User: The target is a hydrogenase maturation protease from Pseudomonadota: MLLVIGCGNPARSDDGAGIEVVRRLSQRHPGPESPMKLIDAGTSGMEVMFQVRGAAHTVIVDACSSGGEPGAVYRLPAKEAATPTEHRYGMHGLRWDHALYAGQKMHGENFLDHAEVFLIEAGSLDYGLELGAAAQRGVALVVAEIEKLAALA

The starting minibinder is: NDFKKILEKFNLDSEDSEEKLKEVLGGNISDEDIKEIKSLLEDFRKKFGEEALKEYLMFMFALADIYGGKITAKELIQALEEFAEKYKENN

Folding the sequences together gives this model.
Amino acid sequence: MLLVIGCGNPARSDDGAGIEVVRRLSQRHPGPESPMKLIDAGTSGMEVMFQVRGAAHTVIVDACSSGGEPGAVYRLPAKEAATPTEHRYGMHGLRWDHALYAGQKMHGENFLDHAEVFLIEAGSLDYGLELGAAAQRGVALVVAEIEKLAALA
Amino acid sequence: NDFKKILEKFNLDSEDSEEKLKEVLGGNISDEDIKEIKSLLEDFRKKFGEEALKEYLMFMFALADIYGGKITAKELIQALEEFAEKYKENN
């Protein structure tokens, strides 16, 4: 069983990309025969931490703003994403990358061994409910990759 | 691993518990805030037990490690409250 966790704020344009991945997967794989469990974590890093603890294989999806090309997709081990580069507590609570770091300290080095992250480069983070065309292409790529992972399970 | 050693020596009911909390959490947290944090820890233990308290303390120590004293007391208290809420939902 593959656990898929979508993160982000869908009211902030491309920051909703991770949530949109989960939404599309839910529509494509409905019902009890789904090969995956889908979680909309919103902006709650605490939710992410608690969900990862019980899963055999976890995929986390979020947007990022790294100066790269909008819609670009980065795939990395959760251990690498859980190395905080920013030491400031978030405006809306604990960020998921800091939460995973805390989870590793609480539960040991193996906590994240079977977890990975997809990041989708945002074009816009302004208020808005729609993804730009580039972010939508990134979402489609991530949906396809997750479906391949679920088929191999 | 350092957190487990700190946890083994930490006793919430001891006279020096507030001093040890202040040492772990850094210098920008007031005595009033330390008492509030201690109250949250006591309430969590009452509701969920001693083993759950160990997990709660490990979480708190990990936050102190990440932020190195840059987390405000309000932010820390908020995170502890969020943890307790999610703990209830998942346990």

Where do they meet?

Expert: Mainly along binder helices 4 and 5. They cover a hydrophobic target patch (M46, M49, F50, A102, M106), the neighboring H98, Y101 and K105, and a loop carrying H87, R88 and Y89. All structures and binding effects here come from computation, not measurement.

User: What does the binder mutation K4D do?

Expert: The variant is expected to be a stronger binder and becomes the parent sequence, on which the next trial builds. Neither residue at this helix 1 position touches the target steadily, so contacts don't explain the gain.

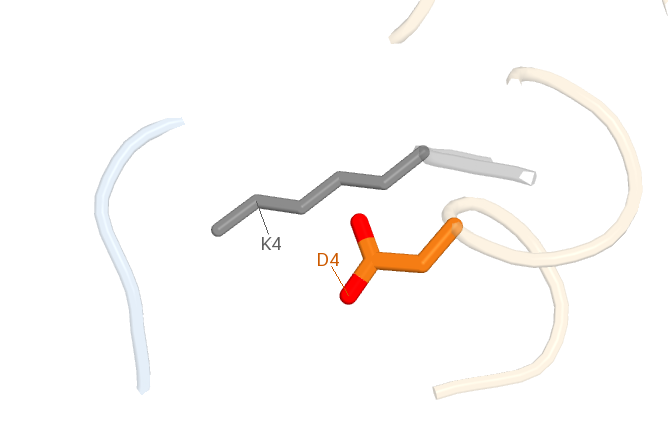
K4D, with the old side chain gray and the new orange; target residues, blue elsewhere, are too distant to draw. These views use one predicted model apiece and draw its polar contacts as dashes; some don't hold up in repeat predictions, and the text doesn't count them.

User: What about F83I, in helix 5?

Expert: A much weaker binder is expected. F83 nestles against target M46, M49, F50 and M106, whereas isoleucine yields no reliable binding arrangement. A smaller, branched side chain probably cannot fill that patch.

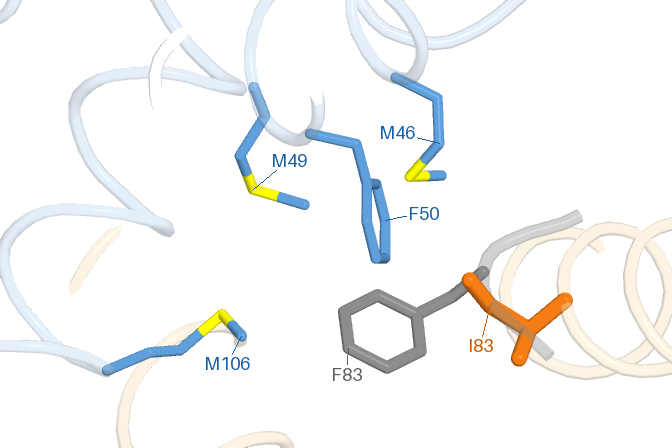
F83I overlaid on the parent's pose, with target M46, M49, F50 and M106.

User: And F83L?

Expert: This is also expected to be a far weaker binder. Leucine keeps target M46 and F50 but misses M49 and M106, suggesting that the ring's reach matters. Binder I66 and Y67 also lose their hydrogen bonds to the target.

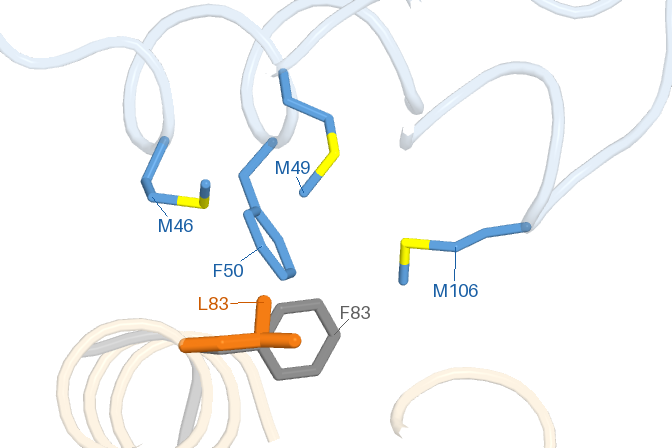
F83L beside target M46, M49, F50 and M106.

User: How does Y87S fare?

Expert: It is expected to bind much more weakly. Y87, in helix 5, lies against target F50; with serine, the binder cannot be placed confidently. Covering that aromatic ring likely takes a larger side chain.

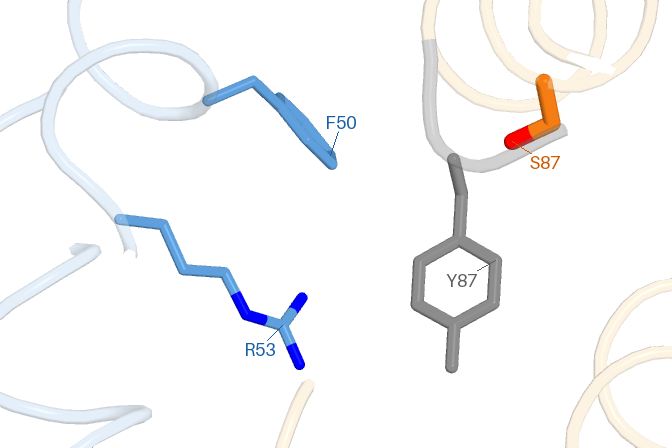
Y87S overlaid on the parent's pose, with target F50 and R53.

User: What happens with E82L, on the same helix?

Expert: The prediction is a much weaker binder. Both side chains touch target M46, but elsewhere binder I66 loses its backbone hydrogen bond to target H87, and Y67 leaves target H87 and R88. The local contact doesn't explain those losses.

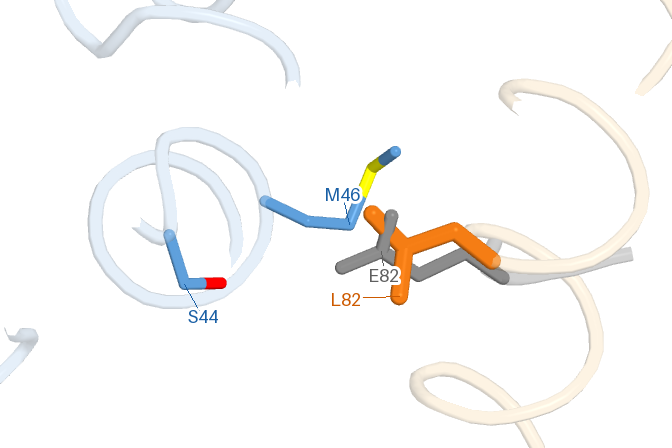
E82L beside target S44 and M46.

User: And A62T with Y67K, both in helix 4?

Expert: Together they are expected to make a far weaker binder. Y67 rests on target H87, R88 and Y89 and hydrogen-bonds to H98, while lysine holds none of them. T62 keeps target Y101 and A102 but drops K105. Losing the ring plausibly hurts, though this trial isolates neither mutation.

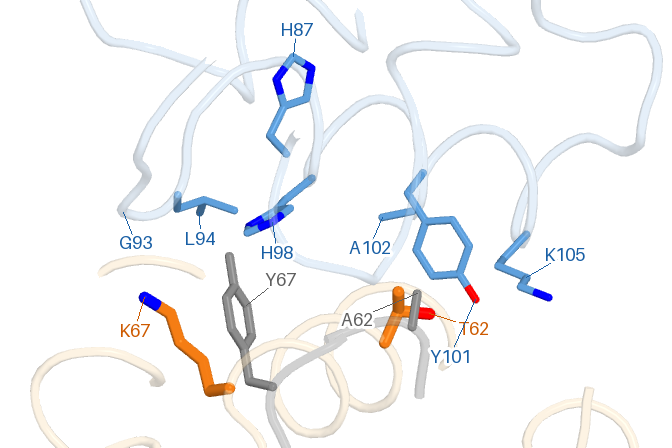
Y67K and A62T, with target residues including H87, H98, Y101, A102 and K105.

User: What does Y67R do alone?

Expert: It is expected to be a weaker binder. Arginine trades tyrosine's partners for target E86, and binder I71 and A79 lose target Y89. A flexible, charged chain seems a poor substitute for a ring against this loop.

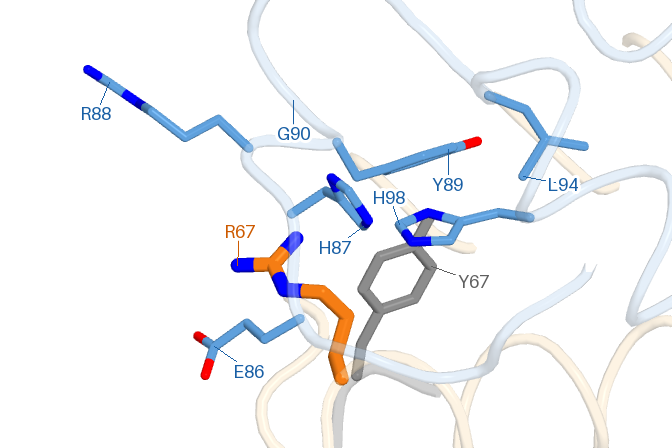
Y67R, with target residues including E86, H87, R88, Y89 and H98.

User: How about D65G with F83L?

Expert: Expect a much weaker binder, with no dependable pose. Glycine removes the side chain that hydrogen-bonds to target Y101 and may loosen helix 4. F83L is already costly alone, so glycine's share is unclear.

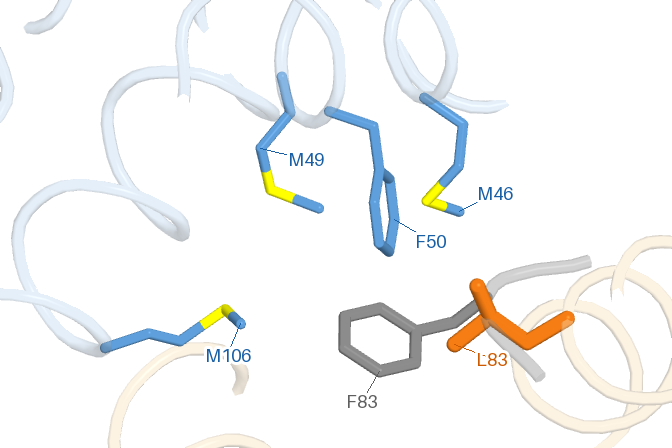
F83L overlaid on the parent's pose, with target M46, M49, F50 and M106.

User: And Y67H?

Expert: Binding is predicted to be far weaker. Histidine forms no lasting target contact, and binder I71, E75 and A79 all lose target Y89. Aromaticity alone seems insufficient; tyrosine's length and hydroxyl may both count.

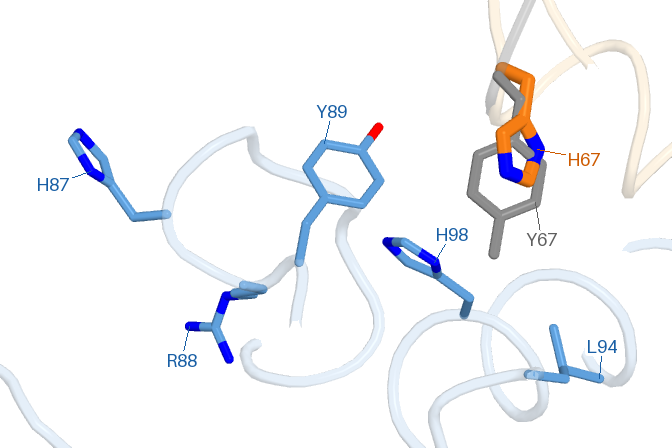
Y67H beside target H87, R88, Y89, L94 and H98.

User: What comes of E55M with E82F?

Expert: This pair is expected to give a weaker binder. Position 55, in helix 4, exchanges a salt bridge with target R53 for contact with M106, while binder F82 still touches target M46. Given E82L, a hydrophobic residue at 82 may be the liability, but the two effects aren't separated.

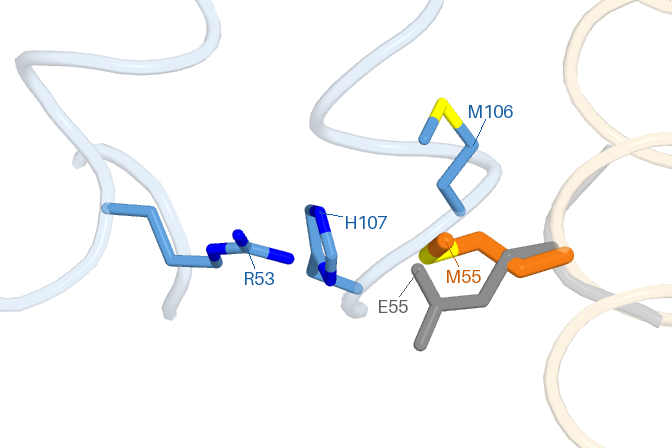
E55M beside target R53, M106 and H107.

User: What about M58T with D65E, in helix 4?

Expert: A stronger binder is expected, and both mutations join K4D in the parent sequence. T58 keeps target M106 and adds K105. E65 retains the hydrogen bond to target Y101 and now also leans against it, perhaps through its extra methylene. New hydrogen bonds link binder N1 to the target's K105 backbone and binder E82 to target S44. Neither mutation can be credited alone.

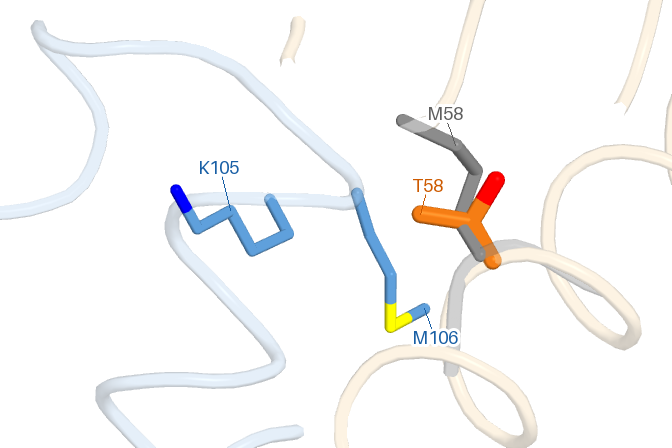
M58T beside target K105 and M106.

User: And F83L with K86A, in helix 5?

Expert: The result is expected to be a much weaker binder. L83 retains only target M46. K86 lies along target M46 and F50 and forms a salt bridge with E47; alanine merely grazes the first two and has no charge to offer. The binder shifts, plausibly because its hold on this patch thins.

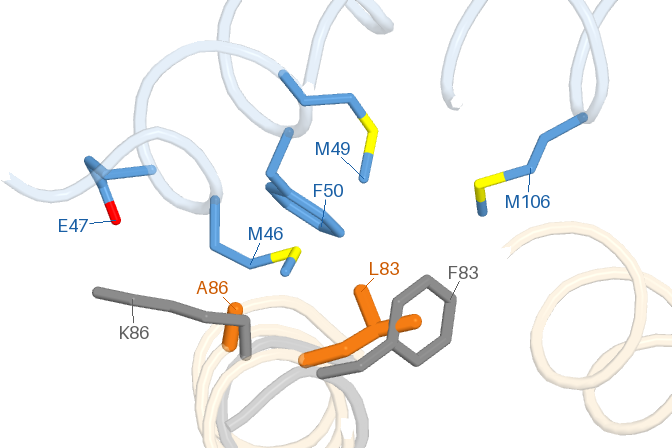
F83L and K86A beside target M46, E47, M49, F50 and M106.

User: What does E75D do?

Expert: Predicted binding is about the same, so the parent sequence keeps E75. Either acid at this helix 5 position touches target Y89, although binder A79 loses its own contact with that ring.

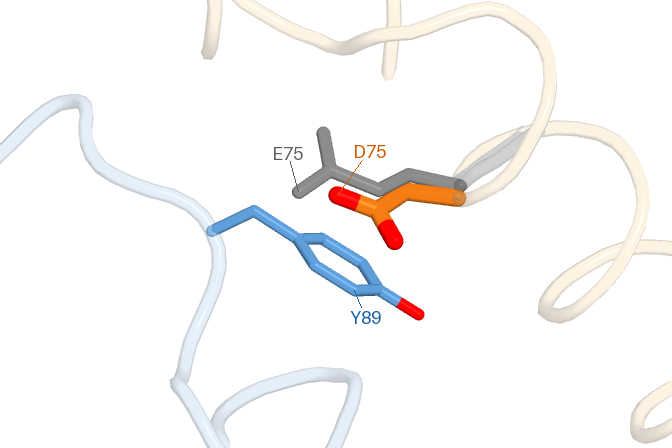
E75D beside target Y89.

User: How do D2L and E55L fare together?

Expert: This variant is expected to be a stronger binder and becomes the parent sequence. L55 gives up the salt bridge with target R53 to sit against M106 and H107, a likely hydrophobic fit. Position 2 loses its salt bridge with target K105, as binder N1 and F3 also let go of it, but binder D4 and E65 now pair with that lysine. Either mutation could drive the gain.

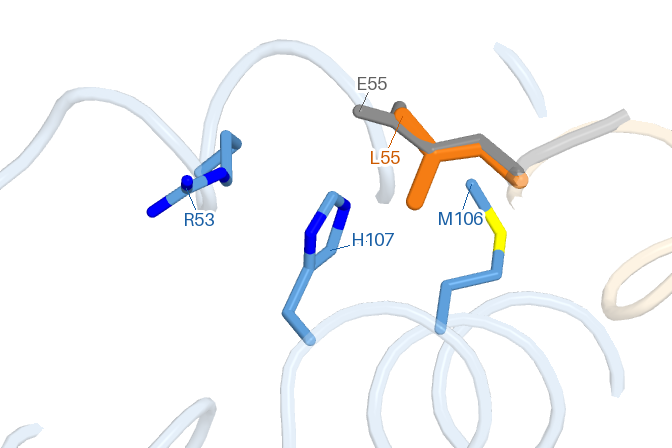
E55L beside target R53, M106 and H107.

User: What about E82D with F83Q?

Expert: Much weaker binding is expected, and no convincing complex emerges. Glutamine puts a polar amide where phenylalanine meets the hydrophobic patch, and aspartate may be too short for glutamate's hydrogen bond to target S44. Earlier trials cast suspicion on F83Q without proving it responsible.

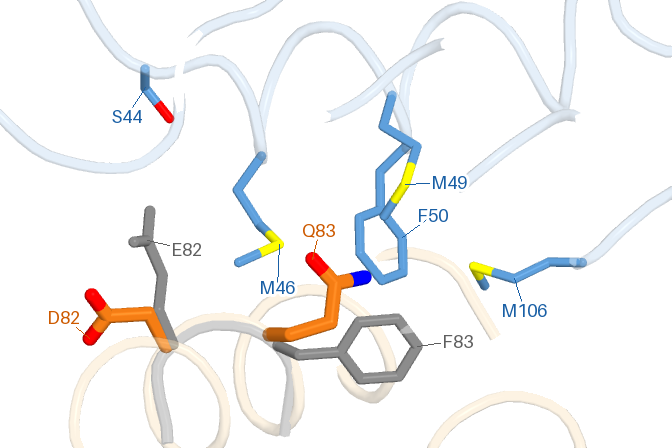
F83Q and E82D overlaid on the parent's pose, with target S44, M46, M49, F50 and M106.

User: And D4S with K70P?

Expert: They are expected to produce a far weaker binder. The salt bridges from binder positions 4 and 65 to target K105 disappear, and loop position 70 loses target H87. Lost charge pairing, a loop constrained by proline, or both could be responsible.

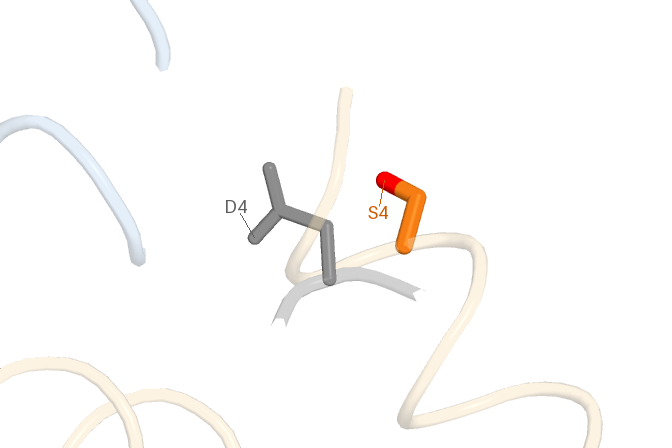
D4S, with the old binder overlaid on the new pose and no target residue near enough to draw.

User: What happens with L55E and Y67W?

Expert: This is expected to be a much weaker binder. E55 regains target R53 but surrenders M106 and H107. W67 meets target M91 instead of tyrosine's partners, the binder moves, and its I66 loses the hydrogen bond to target H87. Tryptophan may be too bulky, though the reversion at 55 could contribute.

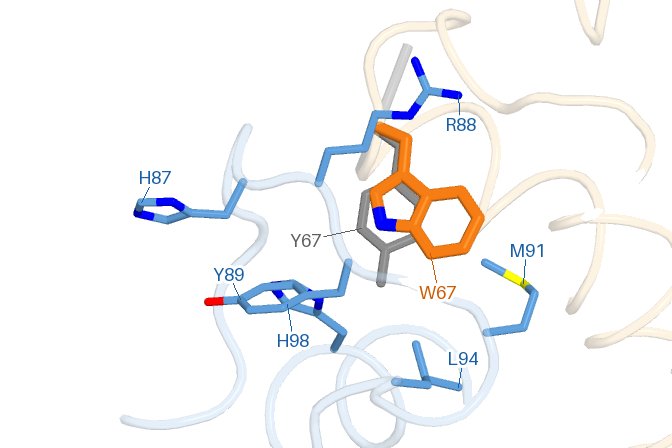
Y67W beside target H87, R88, Y89, M91, L94 and H98.

User: Which design is best overall?

Expert: The one carrying D2L, K4D, E55L, M58T and D65E. Its interface is confidently modelled, and it is expected to be a much stronger binder than the starting design.

Its sequence is: NLFDKILEKFNLDSEDSEEKLKEVLGGNISDEDIKEIKSLLEDFRKKFGEEALKLYLTFMFALAEIYGGKITAKELIQALEEFAEKYKENN

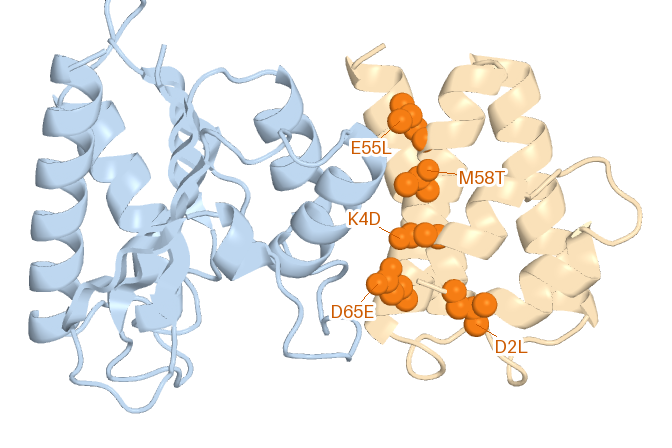
The final complex, with the target pale blue, the binder pale orange and the changed side chains as orange spheres.

User: What does this target want from a binder?

Expert: The predictions favor aromatic side chains over its hydrophobic patch: binder F83 across target M46, M49, F50 and M106, and binder Y87 on target F50. Binder F59 also spans the patch, though no trial tests it. At the target loop, they favor tyrosine at binder position 67, hydrogen-bonded to target H98, beside the backbone bond from binder I66 to target H87.

Around that core, the favored binder has L55 and T58 against target M106, acids at 4 and 65 for target K105, E82 for target S44, and K86 for target E47. Most of these preferences rest on paired mutations and are less certain.

The predictions argue against shrinking binder F83 or Y87, replacing Y67 with a charged chain or another ring, and making position 82 hydrophobic.